# An antibody Fv against the helix and strand surface of Rof

The site on Escherichia coli protein Rof poses a problem of charge and solvation. An acidic helix lies beside strands and a loop of mixed polarity, with only scattered hydrophobic side chains. A binder that covers this surface must compensate its polar groups for the water they lose.

Target sequence: MNDTYQPINCDDYDNLELACQHHLMLTLELKDGEKLQAKASDLVSRKNVEYLVVEAAGETRELRLDKITSFSHPEIGTVVVSES

Starting Fv: VH: EVQLVESGAEVKKPGSSVKVSCKASGYTFTKYYHHWVRQAPGQGLEWMGGIRALYGTTYYAQKFQGRVTITADESTSTAYMELSSLRSEDTAVYYCARRGRGPHHYLGVWGQGTTVTVSS VL: QSALTQPASVSGSLGQSVTISCTGTSSDVEGLDYISWYQQHPGKAPNLMIYETNRQSGVSNRFSGSKSGNTASLTISGLQAEDEADYYCSSYDNYRVFVFGGGTKLTVL

Structure prediction before any mutation:
Amino acid sequence: MNDTYQPINCDDYDNLELACQHHLMLTLELKDGEKLQAKASDLVSRKNVEYLVVEAAGETRELRLDKITSFSHPEIGTVVVSES
Amino acid sequence: EVQLVESGAEVKKPGSSVKVSCKASGYTFTKYYHHWVRQAPGQGLEWMGGIRALYGTTYYAQKFQGRVTITADESTSTAYMELSSLRSEDTAVYYCARRGRGPHHYLGVWGQGTTVTVSS
Amino acid sequence: QSALTQPASVSGSLGQSVTISCTGTSSDVEGLDYISWYQQHPGKAPNLMIYETNRQSGVSNRFSGSKSGNTASLTISGLQAEDEADYYCSSYDNYRVFVFGGGTKLTVL
């Protein structure tokens, strides 16, 4: 089984873009079970793989969009990330 | 029907400014990003800048930084591009275009183009 | 602004195939994989033909896009007279937003 990037649904992408634009502190759950709170700061693409740039505890991380199970914030609600 | 309709042709003197409008219809204007691309006679396409209509955030090509101002009026679903300190080399057709949603970074809808002629 | 290199012109005979290349000139061009292709007839606005490997709605399946390494290609099969036009590639990245190639004039013989 390859870890080939799977593009996410455009509406889910648009909610992440909104989160970045509003600098929202998201509650995130990742597919490996990790849960974190981090500020959404940017969406980037590297060689056809898309990432959410987040900041938590002074550290910057890039999270592959297809490795995010869900994200939430009071402005957005809870979004369960789906494939496109 | 999805459309972008631009304002009419302009003839300008060097040193003046021009403001081109781009009226959107057939979709929710604030949900999309709008860009400006120009084309001088016999030349290629040149990206000038764009606006994220939802927040009014603007991006400008470095070449035009300081001379171009891009705005949007949500109430009329209209984007504007203003280019100041005009020179003869600014003679071109100016297009507005709409970006796709989500990660679809392509210009799928174009205005008809506005010819701006700068001459003394 | 990072350059995308296209041949200035290409030609092909009616019914044949032609390929137009688009090559990034910098290894730092992130988002080069967001390639799109535009057709422009004289006096008209550009028209989106291909985005990544997908055809825009209404575009003939004679048009296809591909990528290999740092080069994207537009292939037009079954050339018709109306395919004679200028063709532009474009890429998108977070630093430069949209970048266009210099354009390729296709002549149908």

Binder residues are marked HC (heavy chain) or LC (light chain), and unmarked residues belong to Rof. Numbering is sequential along each chain and follows no antibody scheme. All structures and outcomes are computed, and none has been checked by experiment.

At the start, HC Y33 and HC R52 engage E17, HC Y55 rests on L18, HC R101 pairs with D11 and D14, and HC P103 lies against Y13 and E50. The light chain covers the stretch from V44 to E50. Each design is built on, and compared with, the best so far, called the reference.

## The light-chain loops and CDR-H3

Carrying HC H104E + HC G108D + LC N94Y + LC Y95R, the modelled complex appears about as stable as the reference. Neither new CDR-H3 carboxylate finds a lasting partner. In CDR-L3, LC Y94 trades V44 for E17, C20, D42 and L43, while LC R95 grazes D42. The pose shifts, HC Y33 and HC R52 release E17, and HC K31 pairs with D11, so gains and losses may cancel.

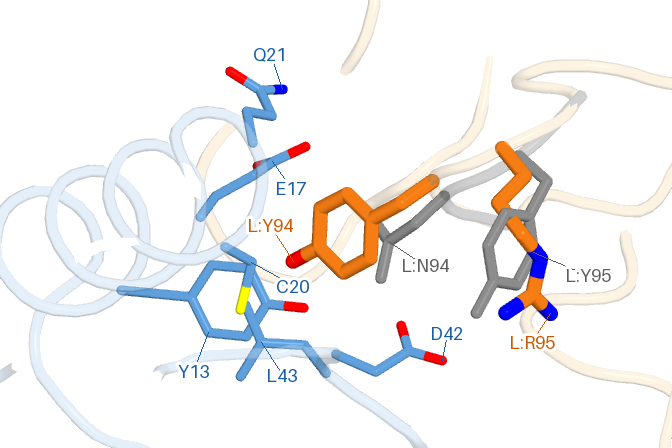
LC N94Y + LC Y95R near E17, C20, D42 and L43, with the old binder overlaid on the new pose, old side chains gray, new ones orange and target residues blue. Here and below, any dashes link polar atoms that lie close in one sampled model; some don't hold up in repeat predictions, and the text doesn't count them.

Between the reference and the LC D33N variant, neither is clearly the better predicted binder. This CDR-L1 residue loses its hydrogen bond to the N48 backbone and only brushes S45. In the shifted pose LC R96 replaces HC R52 as the salt-bridge partner of E17, possibly offsetting the losses.

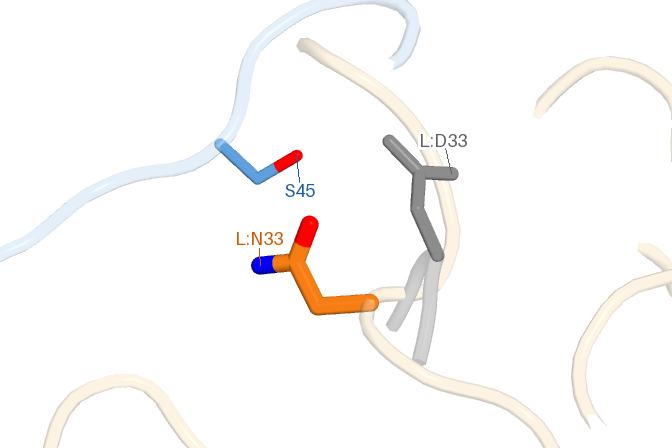
LC D33N beside S45, with the old binder overlaid on the new pose.

HC P103I leaves the predicted hold on Rof looser than that of the reference. The CDR-H3 proline fits against Y13 and E50, whereas the isoleucine design cannot be placed reliably. Proline restricts the backbone and may keep the loop in a suitable shape.

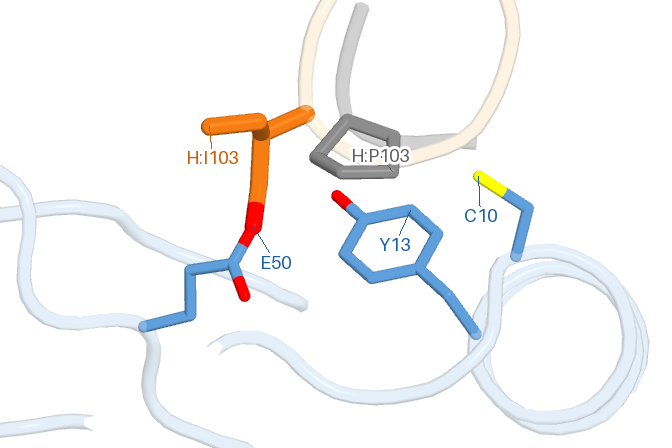
HC P103I with C10, Y13 and E50.

The computed affinity conferred by HC G102R + HC P103F + HC H105W + LC E30D trails that of the reference by a wide margin. Bulky side chains replace CDR-H3 residues near Y13, and the CDR-L1 acid that pairs with R46 is shortened. Crowding is plausible, but no dependable pose emerges and no single change can be blamed.

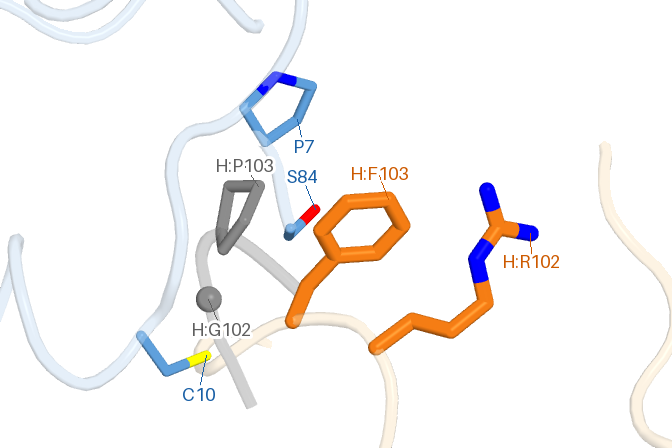
HC P103F + HC G102R with P7, C10 and S84, the old binder overlaid on the new pose.

## The heavy-chain rim and the light-chain contacts

With HC T30S, the modelled complex appears less stable than the reference. This CDR-H1 threonine has no persistent contact with Rof, and the pose of the serine design is uncertain. The contacts do not explain the loss.

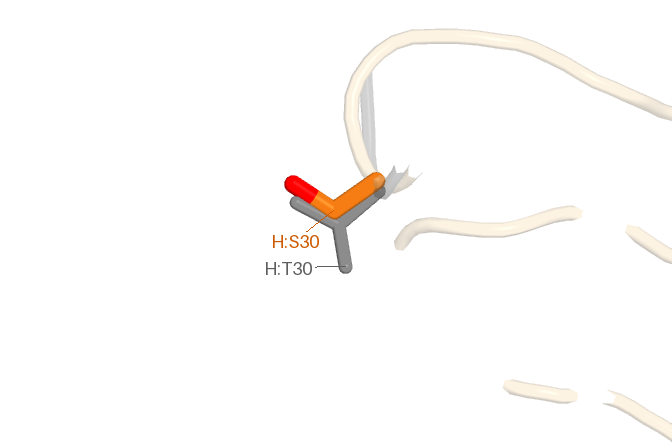
HC T30S, with the old binder overlaid on the new pose and no target residue near enough to draw.

Of the reference and the HC Y55S variant, neither is predicted to bind appreciably better. Removing the CDR-H2 ring gives up packing against L18. The binder shifts, losing the salt bridges from HC R52 to E17 and HC R101 to D14, but gaining others from HC K31 to D11 and HC R99 to D14. The acidic helix seems able to accept alternative cationic partners.

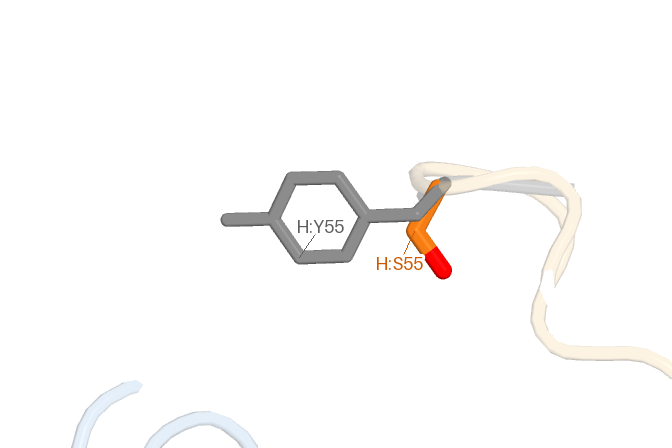
HC Y55S, with the old binder overlaid on the new pose and no target residue within drawing range.

HC T57A + HC R99A + LC N94Y + LC Y95R leaves the predicted hold tighter, and this design becomes the reference. HC A57 now grazes Q21, HC A99 drops a marginal contact with E17, LC Y94 keeps the packing on V44, and LC R95 has no steady partner. Elsewhere, HC Y55 settles against E17 and LC K67 hydrogen-bonds to N48. The same light-chain pair appears in an earlier neutral design, but with different companions, so the gain cannot be assigned to one change.

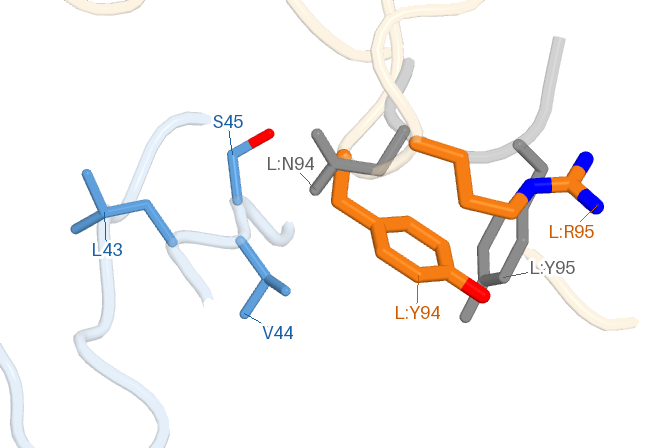
LC N94Y + LC Y95R beside L43, V44 and S45.

The expected affinity with LC D33T roughly equals that of the reference, which is retained. The aspartate hydrogen-bonds to S45 and the backbone of K47 and N48, while threonine only skims S45 and N48. Those bonds may be worth little in competition with water, or new CDR-H2 packing on D14, Q21 and H22 may compensate.

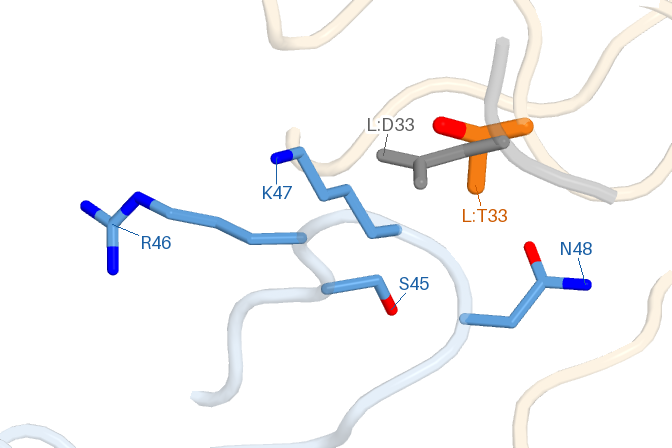
LC D33T with S45, R46, K47 and N48.

## The acidic helix and its partners

Carrying HC R101L, the modelled complex appears far less stable than the reference. The CDR-H3 arginine lies against C10 and forms salt bridges with D11 and D14, whereas the leucine design has no well-defined pose. A hydrocarbon side chain cannot balance these carboxylates, which probably accounts for the loss.

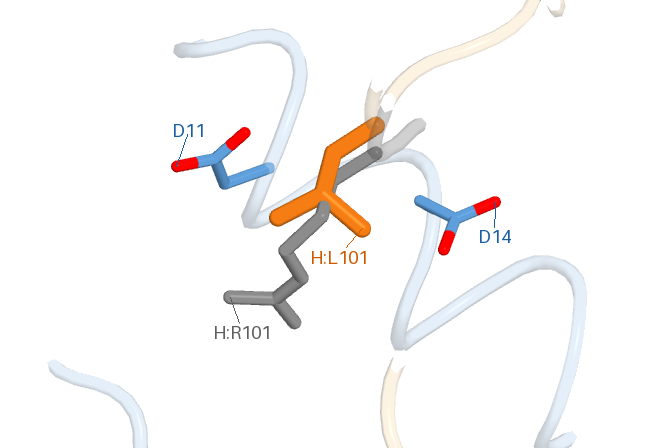
HC R101L near D11 and D14, with the old binder overlaid on the new pose.

Of the reference and the HC P103I + LC L32G + LC Y94R + LC R96H variant, the better predicted binder is the reference, by far. The changes remove the proline at Y13 and E50, a leucine grazing N48, the ring on V44 and the arginine bridging E17 and D42. No trustworthy pose remains. Histidine, being mostly neutral, is probably a poor substitute between two acids, although its effect is not isolated.

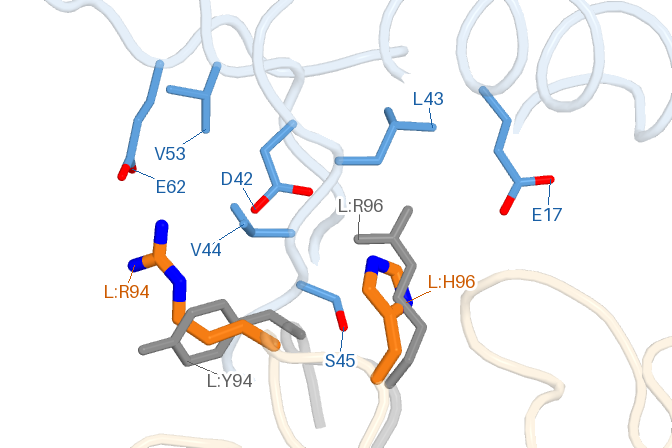
LC Y94R + LC R96H near E17, D42, L43, V44 and S45.

HC R52N loosens the predicted hold relative to the reference. The CDR-H2 arginine pairs with D14 and E17, while the shorter, neutral asparagine keeps no lasting contact. This suggests a need for positive charge within reach of the helix.

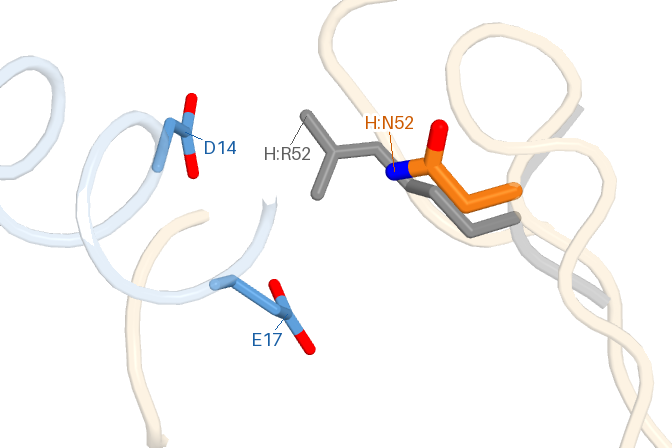
HC R52N with D14 and E17.

The computed affinity conferred by HC P103I, now made on the updated reference, falls far below that of its parent. Again the proline's fit against Y13 and E50 gives way to an unresolved pose. Hydrophobicity alone appears insufficient here.

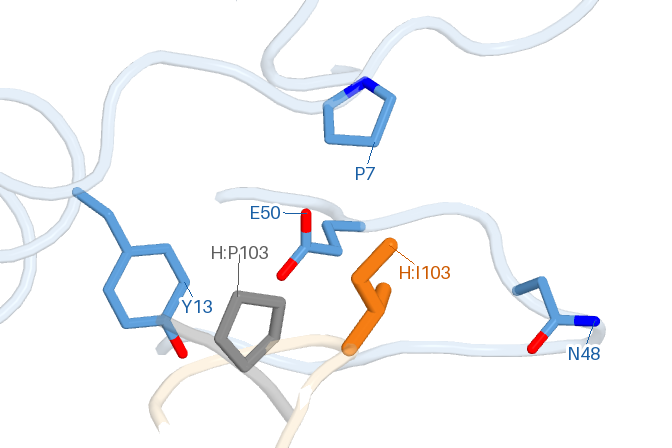
HC P103I with P7, Y13, N48 and E50.

With HC A57S, the modelled complex appears much less stable than the reference. The light touch of this CDR-H2 residue on Q21 becomes a hydrogen bond, while HC Y55 loses its packing on Q21. The hydroxyl may cost more in desolvation and lost packing than it returns. The light chain gains contacts, however, and the size of the loss is not well explained.

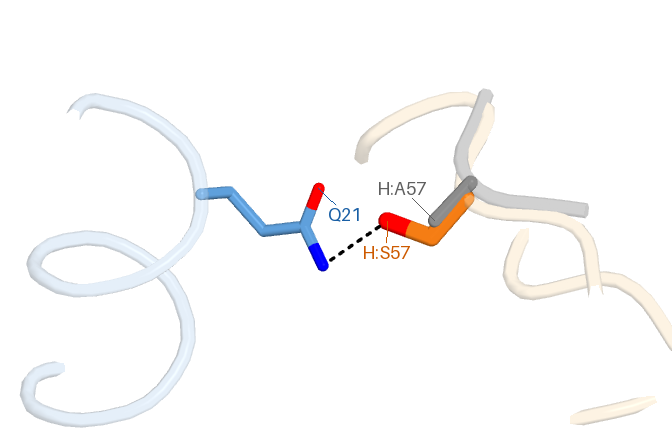
HC A57S beside Q21.

## CDR-L1 at the target's strands and loop

Between the reference and the LC Y34Q variant, the better predicted binder is the variant, which becomes the reference. The tyrosine lies on S45 and N48 and hydrogen-bonds to E50. Glutamine holds no steady contact, and the bond from LC K67 to N48 also disappears. The contacts do not explain the gain, though a large ring may be costly to accommodate against this polar patch.

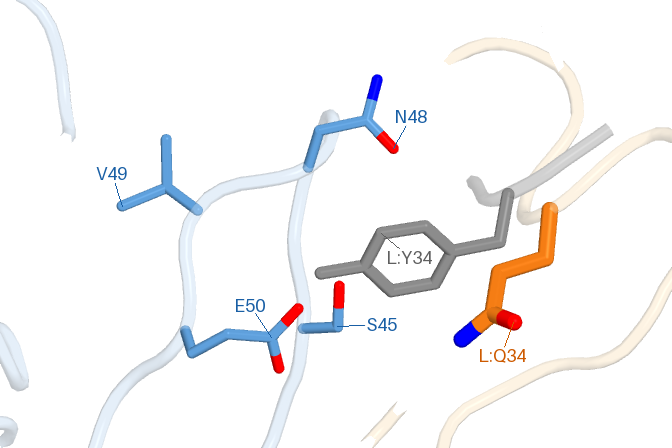
LC Y34Q with S45, N48, V49 and E50.

LC Q34F leaves the predicted hold far looser than that of the reference. Phenylalanine restores packing on S45, and hydrogen bonds form elsewhere to E50 and K47, while HC Y55 leaves Q21. Both aromatic residues thus fare worse than glutamine, consistent with a position that disfavors a ring.

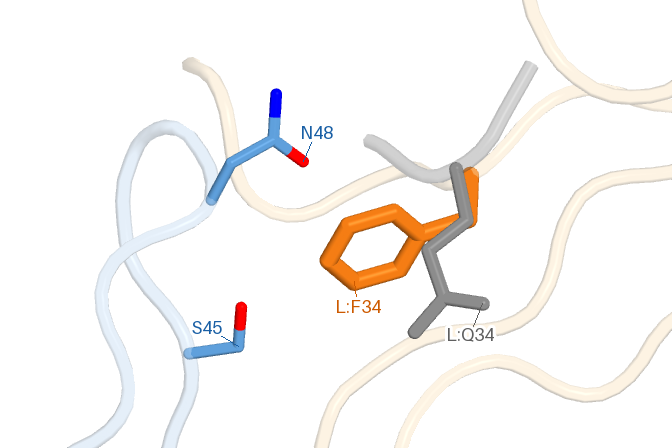
LC Q34F near S45 and N48.

## CDR-H2 and CDR-H3 along the helix

The expected affinity conferred by HC R52K exceeds that of the reference, and the change is carried forward. Lysine keeps the salt bridges to D14 and E17, so the contacts alone do not distinguish it from arginine. Its compact charge on a flexible chain may fit these acids better, while supplying the reach and charge that asparagine lacks.

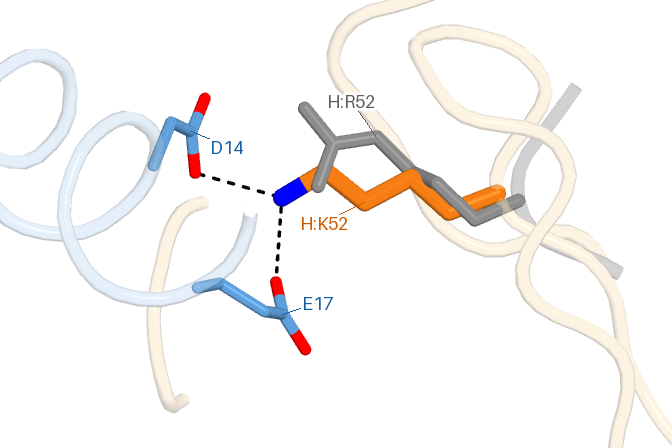
HC R52K with D14 and E17.

Carrying HC P103F, the modelled complex appears less stable than the reference. Phenylalanine keeps Y13 and E50, extends to L43, V44 and S45, and adds a backbone hydrogen bond to E50. However, HC Y55 loses L18 and LC Y94 loses V44. As with isoleucine, a larger side chain may not make up for the loop shape that proline provides.

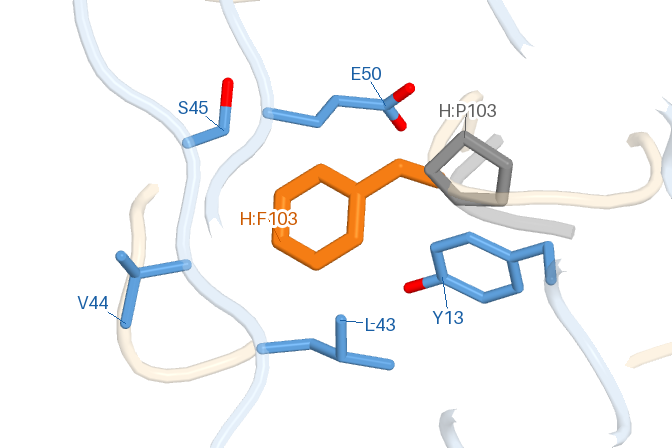
HC P103F among Y13, L43, V44, S45 and E50.

## The interface as a whole

The best design carries HC R52K + HC T57A + HC R99A + LC Y34Q + LC N94Y + LC Y95R. It is predicted to bind far better than the starting Fv, with moderate confidence in the modelled interface.

Final Fv: VH: EVQLVESGAEVKKPGSSVKVSCKASGYTFTKYYHHWVRQAPGQGLEWMGGIKALYGATYYAQKFQGRVTITADESTSTAYMELSSLRSEDTAVYYCARAGRGPHHYLGVWGQGTTVTVSS VL: QSALTQPASVSGSLGQSVTISCTGTSSDVEGLDQISWYQQHPGKAPNLMIYETNRQSGVSNRFSGSKSGNTASLTISGLQAEDEADYYCSSYDYRRVFVFGGGTKLTVL

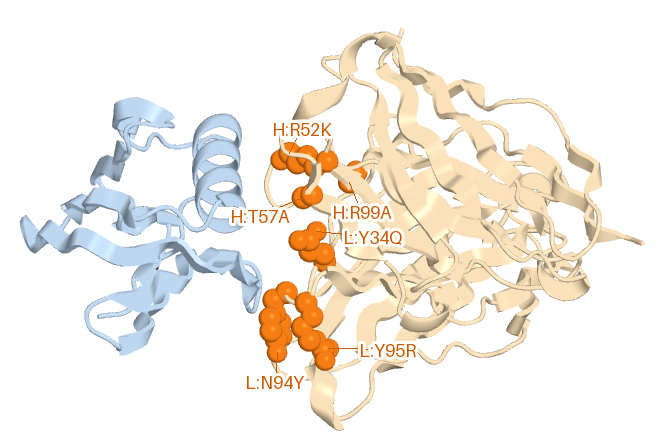
The whole final complex, with Rof pale blue, the binder pale orange and side chains that differ from the start as orange spheres.

The predictions favor long cationic side chains facing the target's acids: HC R101 at D11 and D14, and lysine over arginine at HC position 52, facing D14 and E17. HC K31 at D11, LC R96 at E17 and D42, and HC Y33 at E17 complete this network, although none is tested alone. Proline is preferred at HC position 103, against Y13 and E50. LC Y94 covers V44, while HC Y55, HC A57 and HC Y59 surround Q21. HC Y55 and LC D33 each tolerate the small polar replacements tried.

The predictions disfavor neutral replacements for HC K52 or HC R101, larger hydrophobic residues in place of HC P103, and serine at HC positions 30 and 57. At LC position 34 they prefer glutamine to an aromatic ring. Added contacts are a poor guide on this surface, where well-placed charge and a preserved CDR-H3 proline appear to matter more.